Q: The target is the FlgD/Vpr Ig-like domain-containing protein from a candidate division KSB1 bacterium, possibly a single domain of it: MRYQISEQGIVSLKIYNLLGQEVKLLLEKKQAPGVYSLKWNGMNNLGLSVPSGVYFLSIEVKNDKGVVFSQIKKMTLLR

The starting nanobody, numbered sequentially along its chain, is: QVQLQESGGGLVMTGGSLRLSCAVSGRGSDVDIMAWFRQAPGKEREFVSGMLLAIGIEYSADSVKDRFTISRDKTKNTVYLQMNSLKPEDTAVYYCAASDLSWEFEVLRPSSYDYWGQGTQVTVSS

Computed backbone of the complex, before any changes:
């Protein structure tokens, strides 16, 4: 998964399922502007495999002014 | 084509409440995300609140997250914005917007949204 940050801040990457439940927190840390890559191995926060289907990647950047970037991407997990 | 119609705007005193409605109709009215934006005189249109309709994920600007709540009526193809504890700085034209999700969708950006209503005026007086 490739993402781009245009403003420095705390970056949160989360995977949600079709019920709106958080499946995985992939990343939550401060990042400088740039292009980044990260992989999701199809496992939840407990390290358990999740079923094939549609998932949503949420990307959020927050600084001292609040949320300054929010992006959502629809994904399909195939097993 | 998708058509959006806002309603519920008006004049209210500081501390009051209003509930905005956005009805979605027309061909292709199964949109993926709906949002509220607002534009005060002399300012750019800014994100207020939104919802990813398929799964109910809600988004709110930090300035309103404790006071405004977005919701939907699944049976009526309608999205609501409940606005509580209104302040004079909330005075603006409020717009409903909608879109299908692209491969990358920027939630806060007006240009991400394909469909727009004509807007409803909200005025908060002292």
């Amino acid at each position: 998964m490739r993402y781009q940050i245009s403003e420095q801040g705390i970056v949160s990457l989360k995977i949600y399922n079709l019920l709106g439940q958080e499946v995985k927190l992939l990343l939550e840390k401060k990042q400088a502007p740039g292009v980044y890559s990260l992989k999701w191995n199809g496992m939840n926060n407990l390290g358990l495999s999740v079923p094939s289907g549609v998932y949503f990647l949420s990307i959020e950047v927050k600084n001292d002014k609040g949320v300054v970037f929010s992006q959502i991407k629809k994904m399909t997990l195939l097993r | 084509q998708v058509q959006l119609q806002e309603s519920g705007g008006g004049l209210v005193m500081t501390g009051g409440s209003l509930r905005l409605s956005c009805a979605v109709s027309g061909r292709g009215s199964d949109v993926d995300i709906m949002a509220w934006f607002r534009q005060a005189p002399g300012k750019e249109r800014e994100f207020v609140s939104g919802m990813l309709l398929a799964i109910g994920i809600e988004y709110s600007a930090d300035s309103v997250k404790d006071r405004f709540t977005i919701s939907r009526d699944k049976t009526k193809n309608t999205v609501y914005l409940q606005m509580n504890s209104l302040k004079p700085e909330d005075t603006a034209v409020y717009y409903c917007a909608a879109s299908d999700l692209s491969w990358e969708f920027e939630v806060l950006r007006p240009s991400s949204y394909d469909y727009w209503g004509q807007g409803t005026q909200v005025t908060v007086s002292s």

A: All structures and binding changes here are computed predictions, not lab measurements.

Q: Consider A54V with L101I. Does the pair raise, lower or preserve binding?

A: It raises predicted binding greatly and becomes the parent. In CDR2, V54 only grazes target L18, as alanine did. In CDR3, L101 rested against target F56 and I72, whereas I101 just brushes K74. Binder W103 gains a backbone hydrogen bond with target K74, and binder Y59 meets I72 as F105 loses its packing there. The loop may settle better along the target strand, but neither change can be credited alone.

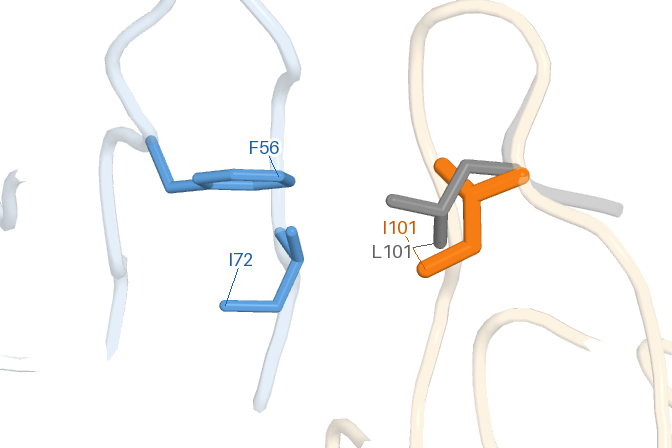
L101I near target F56 and I72, with the old side chain gray, the new one orange and target residues blue. Each close-up shows one of several predicted models, with close polar atoms joined by dashes; the discussion ignores those that don't recur across predictions.

Q: Suppose someone swaps in I55N and E104L. Is that an upgrade?

A: No, a large predicted downgrade, with no reliable placement on the target. The parent's I55 lies against target L18, G20 and F56, a nonpolar patch that probably suits asparagine poorly. Leucine also cannot keep E104's salt bridge to target K73.

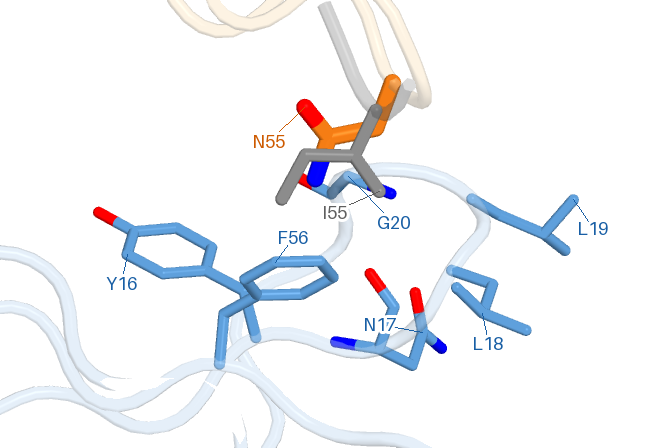
I55N overlaid on the parent's pose, near target L18, G20 and F56.

Q: Rate I101V with L108Y as positive, negative or null for affinity.

A: Strongly negative, most likely, and the predicted placement is uncertain. The parent's L108 nestles against target V67, V68, F69 and S70, where tyrosine may be too bulky. Valine also shortens I101, which only brushes target K74.

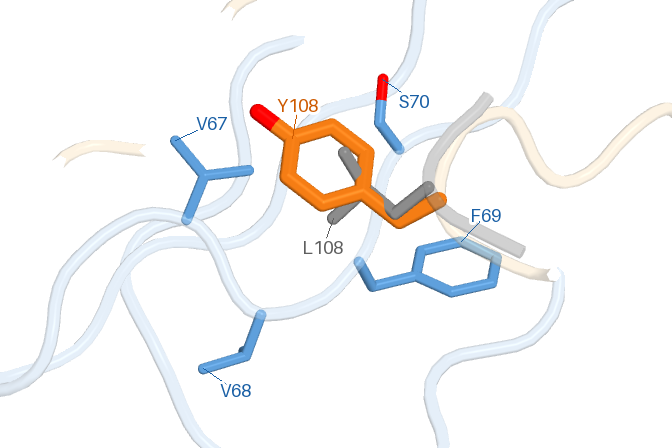
L108Y beside target V67, V68, F69 and S70.

Q: What is the expected effect of S102D with V107I?

A: It is expected to enhance binding, and both changes carry forward. Like serine, D102 only skims target K74. I107 keeps valine's packing and backbone hydrogen bond with target S70. An acid near lysine or extra nonpolar bulk could help, but the unchanged contacts do not explain the gain.

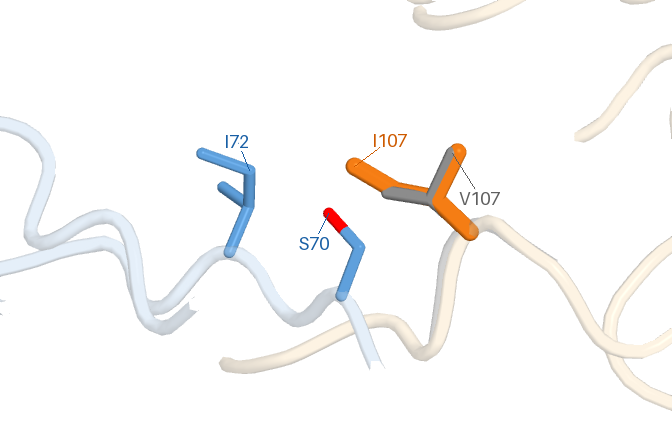
V107I near target S70 and I72.

Q: Are I101V and F105G tolerated without loss of affinity?

A: No, predicted affinity drops sharply. V101 loses the light touch on target K74, while G105 keeps the backbone bond to target I72. Binder D102 gains a salt bridge to K74, but W103's backbone bond to K74 and E104's salt bridge to K73 disappear. Glycine may leave the loop too flexible.

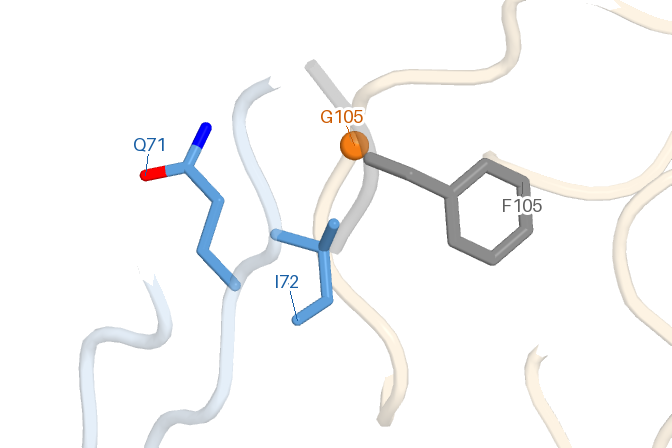
F105G near target Q71 and I72.

Q: Sort W103Y with I107Q into a bin: stronger binder, weaker binder or no change.

A: Much weaker, by prediction. Both positions keep their backbone bonds, to target K74 and S70 respectively. Q107, however, leans on target I72 instead of S70, and binder L52 loses its contact with I72. A polar amide may be a poor substitute for isoleucine there.

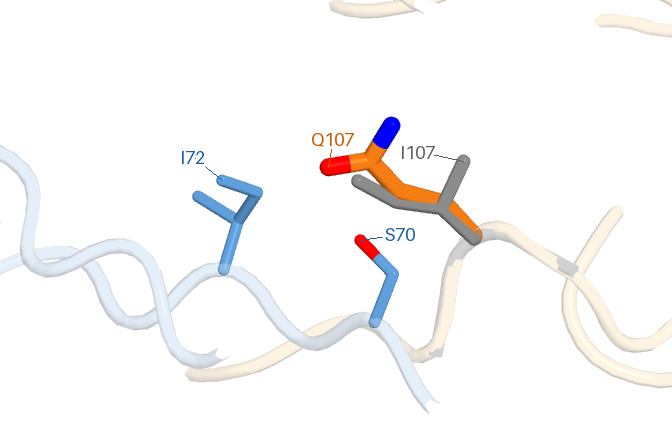
I107Q near target S70 and I72.

Q: Consider F105Y with I107N. Which way does binding move?

A: Far down in the prediction, which finds no convincing complex. In the parent, these positions pair through their backbones with target I72 and S70. Both changes add polarity, and a second setback with an amide at 107 suggests that position prefers a nonpolar side chain.

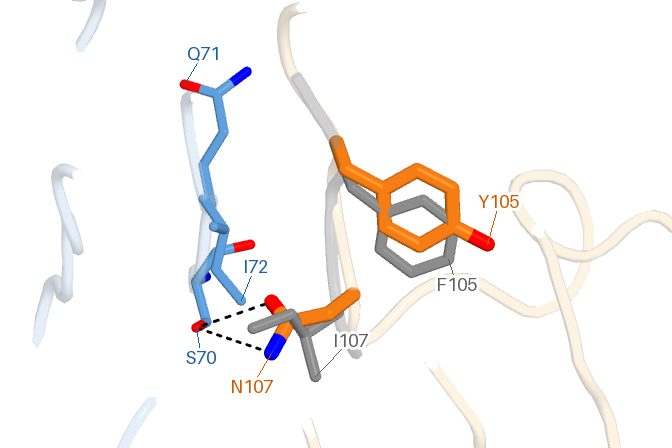
F105Y and I107N near target S70, Q71 and I72.

Q: Would swapping in D102T and W103S be an upgrade?

A: No, more of a wash in predicted binding, so the parent stays. T102 skims target K74 as aspartate did, and S103 keeps tryptophan's backbone bond to it. That bond uses no side-chain atoms, which may be why the large ring is dispensable.

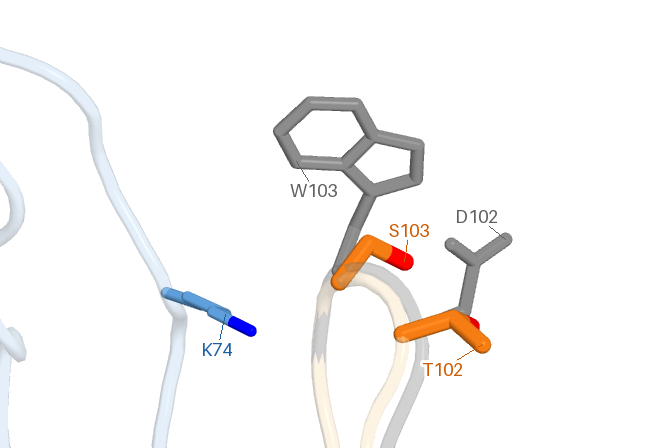
D102T and W103S beside target K74.

Q: How would you rate I57K with E104S for affinity?

A: Positive, most likely, and this candidate becomes the parent. In CDR2, K57 keeps isoleucine's contact with target Y16 and adds a hydrogen bond, as lysine's long stem and amine tip allow. S104 gives up glutamate's packing and salt bridge with target K73 and hydrogen-bonds to Q71. The salt bridge seems unnecessary, though either change could supply the gain.

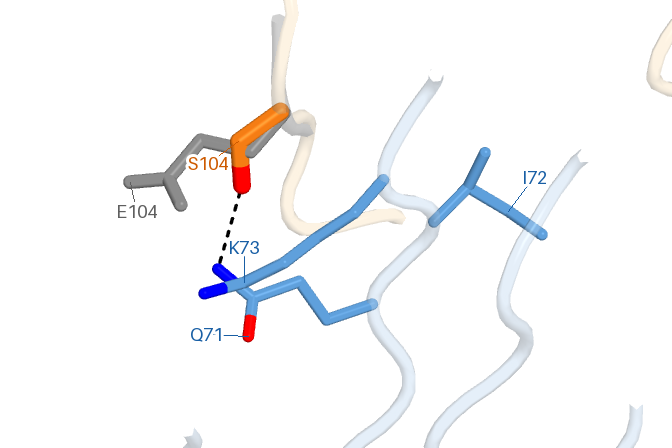
E104S near target Q71, I72 and K73.

Q: What should I expect from W103D with R109D?

A: Essentially no effect on predicted binding, and neither is kept. D103 preserves the backbone bond to target K74, and position 109 has no lasting target contact as either residue. Binder S104 trades its bond to Q71 for contact with K73. Again, the side chain at 103 seems to matter little.

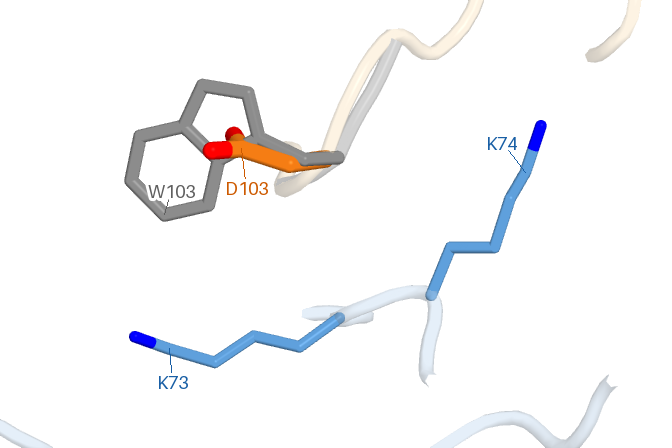
W103D near target K73 and K74.

Q: Are F105N and L108S tolerated?

A: No, much of the predicted affinity is lost, with no dependable binding arrangement. Serine is probably too small and polar to replace L108 along target V67 to S70. Asparagine could in principle keep F105's backbone bond to target I72, but it removes a ring that may support the loop.

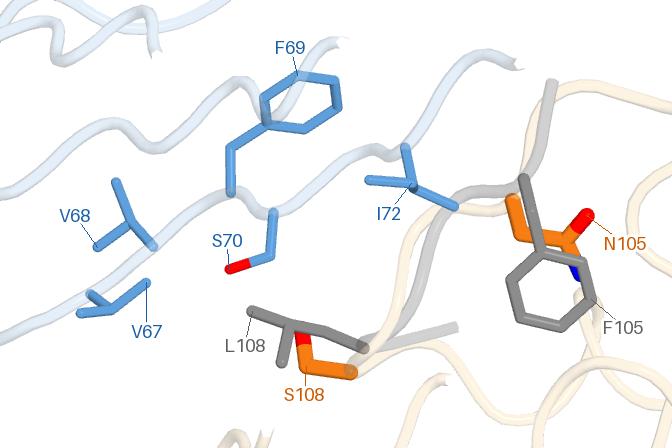
F105N and L108S near target V67 to S70 and I72.

Q: Which bin takes V54T with I101V: stronger, weaker or no change?

A: Weaker, as modelled. In the current parent, V54 sits against target F56 and I101 makes a backbone hydrogen bond to target K74. T54 merely grazes L18 and F56, and V101 loses the bond, only brushing I72 and K74. Threonine resembles valine in shape, so its hydroxyl may be unwelcome. Every candidate with V101 has also fallen, though always alongside another change.

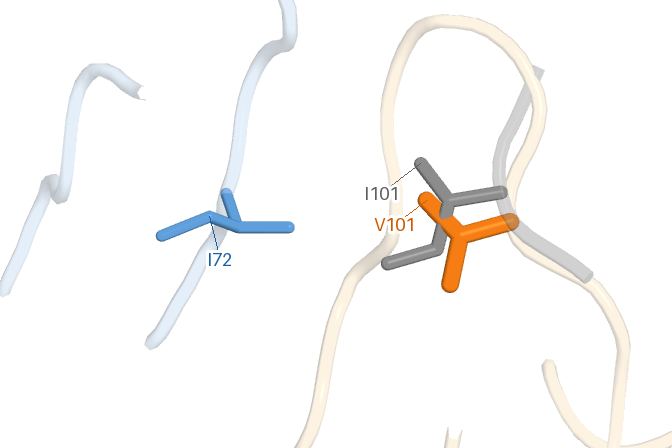
I101V near target I72.

Q: Consider S104I with E106H. Do they raise, lower or preserve binding?

A: They lower predicted binding greatly. I104 replaces serine's hydrogen bond to target Q71 with packing against Q71 and K73. H106 keeps glutamate's contacts with target F69 and Q71 and adds a hydrogen bond to Q71. The contacts do not readily explain the drop, although leucine at 104 also fared badly, hinting that this site prefers polarity.

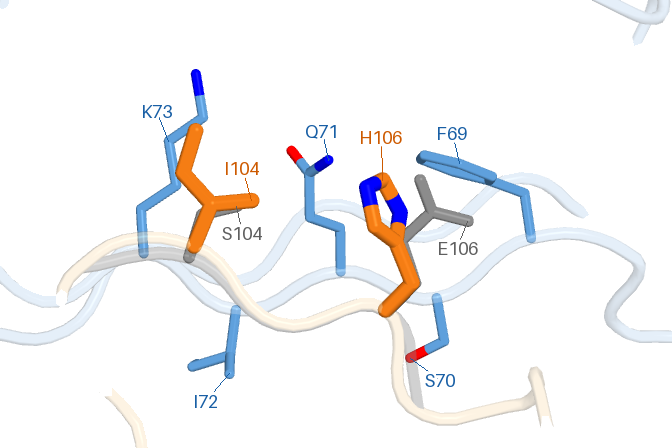
S104I and E106H along target F69 to K73.

Q: Suppose V54E and I55F go in. Is that an upgrade?

A: No, a steep predicted downgrade. E54 loses valine's hold on target F56 and only grazes L18. F55 still meets target G20 and F56 but shifts from L18 to L19. The binder's framework residue D62 also loses its hydrogen bond to the backbone of target V67. A charge or a bulky ring at this nonpolar patch may displace the nanobody.

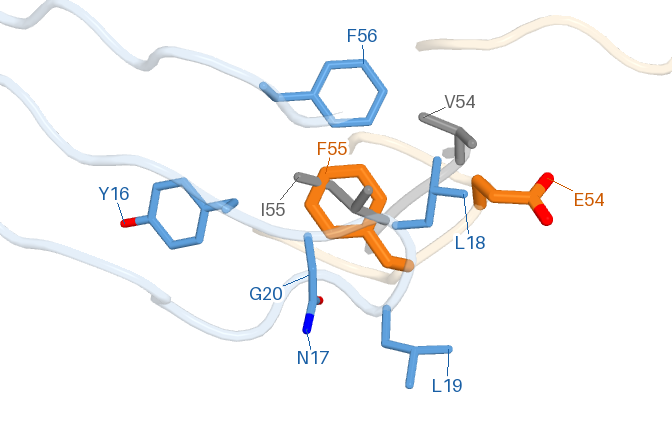
V54E and I55F near target L18, L19, G20 and F56.

Q: Is Y59S with L108I positive, negative or null?

A: Negative, most likely. In CDR2, S59 loses tyrosine's light contact with target S70 and I72. I108 still covers target V67 to F69 but misses S70, perhaps because it branches differently from leucine. Binder D62 gains a salt bridge to target K62 but loses its bond to V67, and binder K57 loses its bond to Y16.

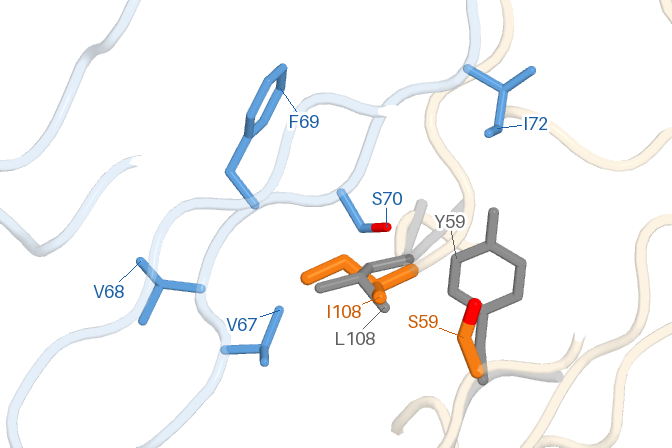
Y59S and L108I near target V67 to S70 and I72.

Q: What is the expected effect of L52K with I55F?

A: It is expected to diminish binding severely, and the modelled placement is unreliable. The parent's L52, in CDR2, rests on target I72, where a charge is probably costly. Phenylalanine may again fit worse than I55 against target L18, G20 and F56.

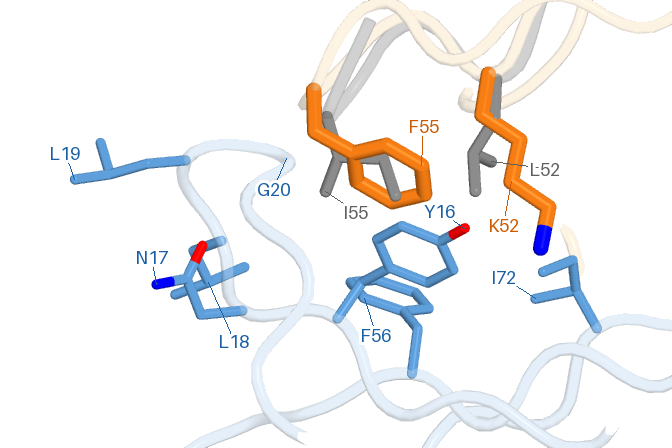
L52K and I55F overlaid on the parent's pose, near target L18, G20, F56 and I72.

Q: Which design is best overall?

A: The one carrying A54V, I57K, L101I, S102D, E104S and V107I, with a confidently modelled interface and far better predicted binding than the start.

Its sequence is: QVQLQESGGGLVMTGGSLRLSCAVSGRGSDVDIMAWFRQAPGKEREFVSGMLLVIGKEYSADSVKDRFTISRDKTKNTVYLQMNSLKPEDTAVYYCAASDIDWSFEILRPSSYDYWGQGTQVTVSS

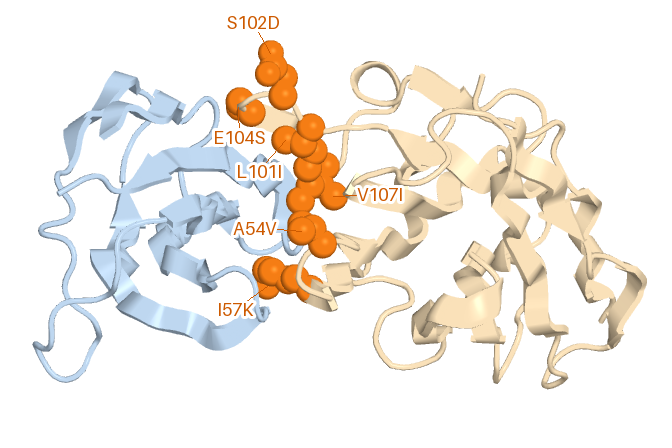
The final complex, with the target pale blue, the binder pale orange and side chains that differ from the start as orange spheres.

Q: What does this target want from a binder?

A: The predictions favor a CDR3 that runs along the target strand, with binder residues 103, 105 and 107 pairing through their backbones with K74, I72 and S70. They favor isoleucine at 101 and 107, phenylalanine at 105, and leucine at 108 against target V67 to S70. Position 104 appears to suit a polar residue such as serine, beside E106 on target F69 and Q71. Positions 102, 103 and 109 look permissive.

In CDR2, they favor aliphatic L52, V54 and I55 over the patch formed by target L18, G20, F56 and I72, with K57 reaching Y16. Framework D62 adds a hydrogen bond to target V67.

Since the changes come in pairs, these preferences are inferences. The predictions argue against polar or charged residues at 52, 54, 55 and 107, aromatic rings at 55 and 108, nonpolar residues at 104, shortening I101, and replacing F105 or L108.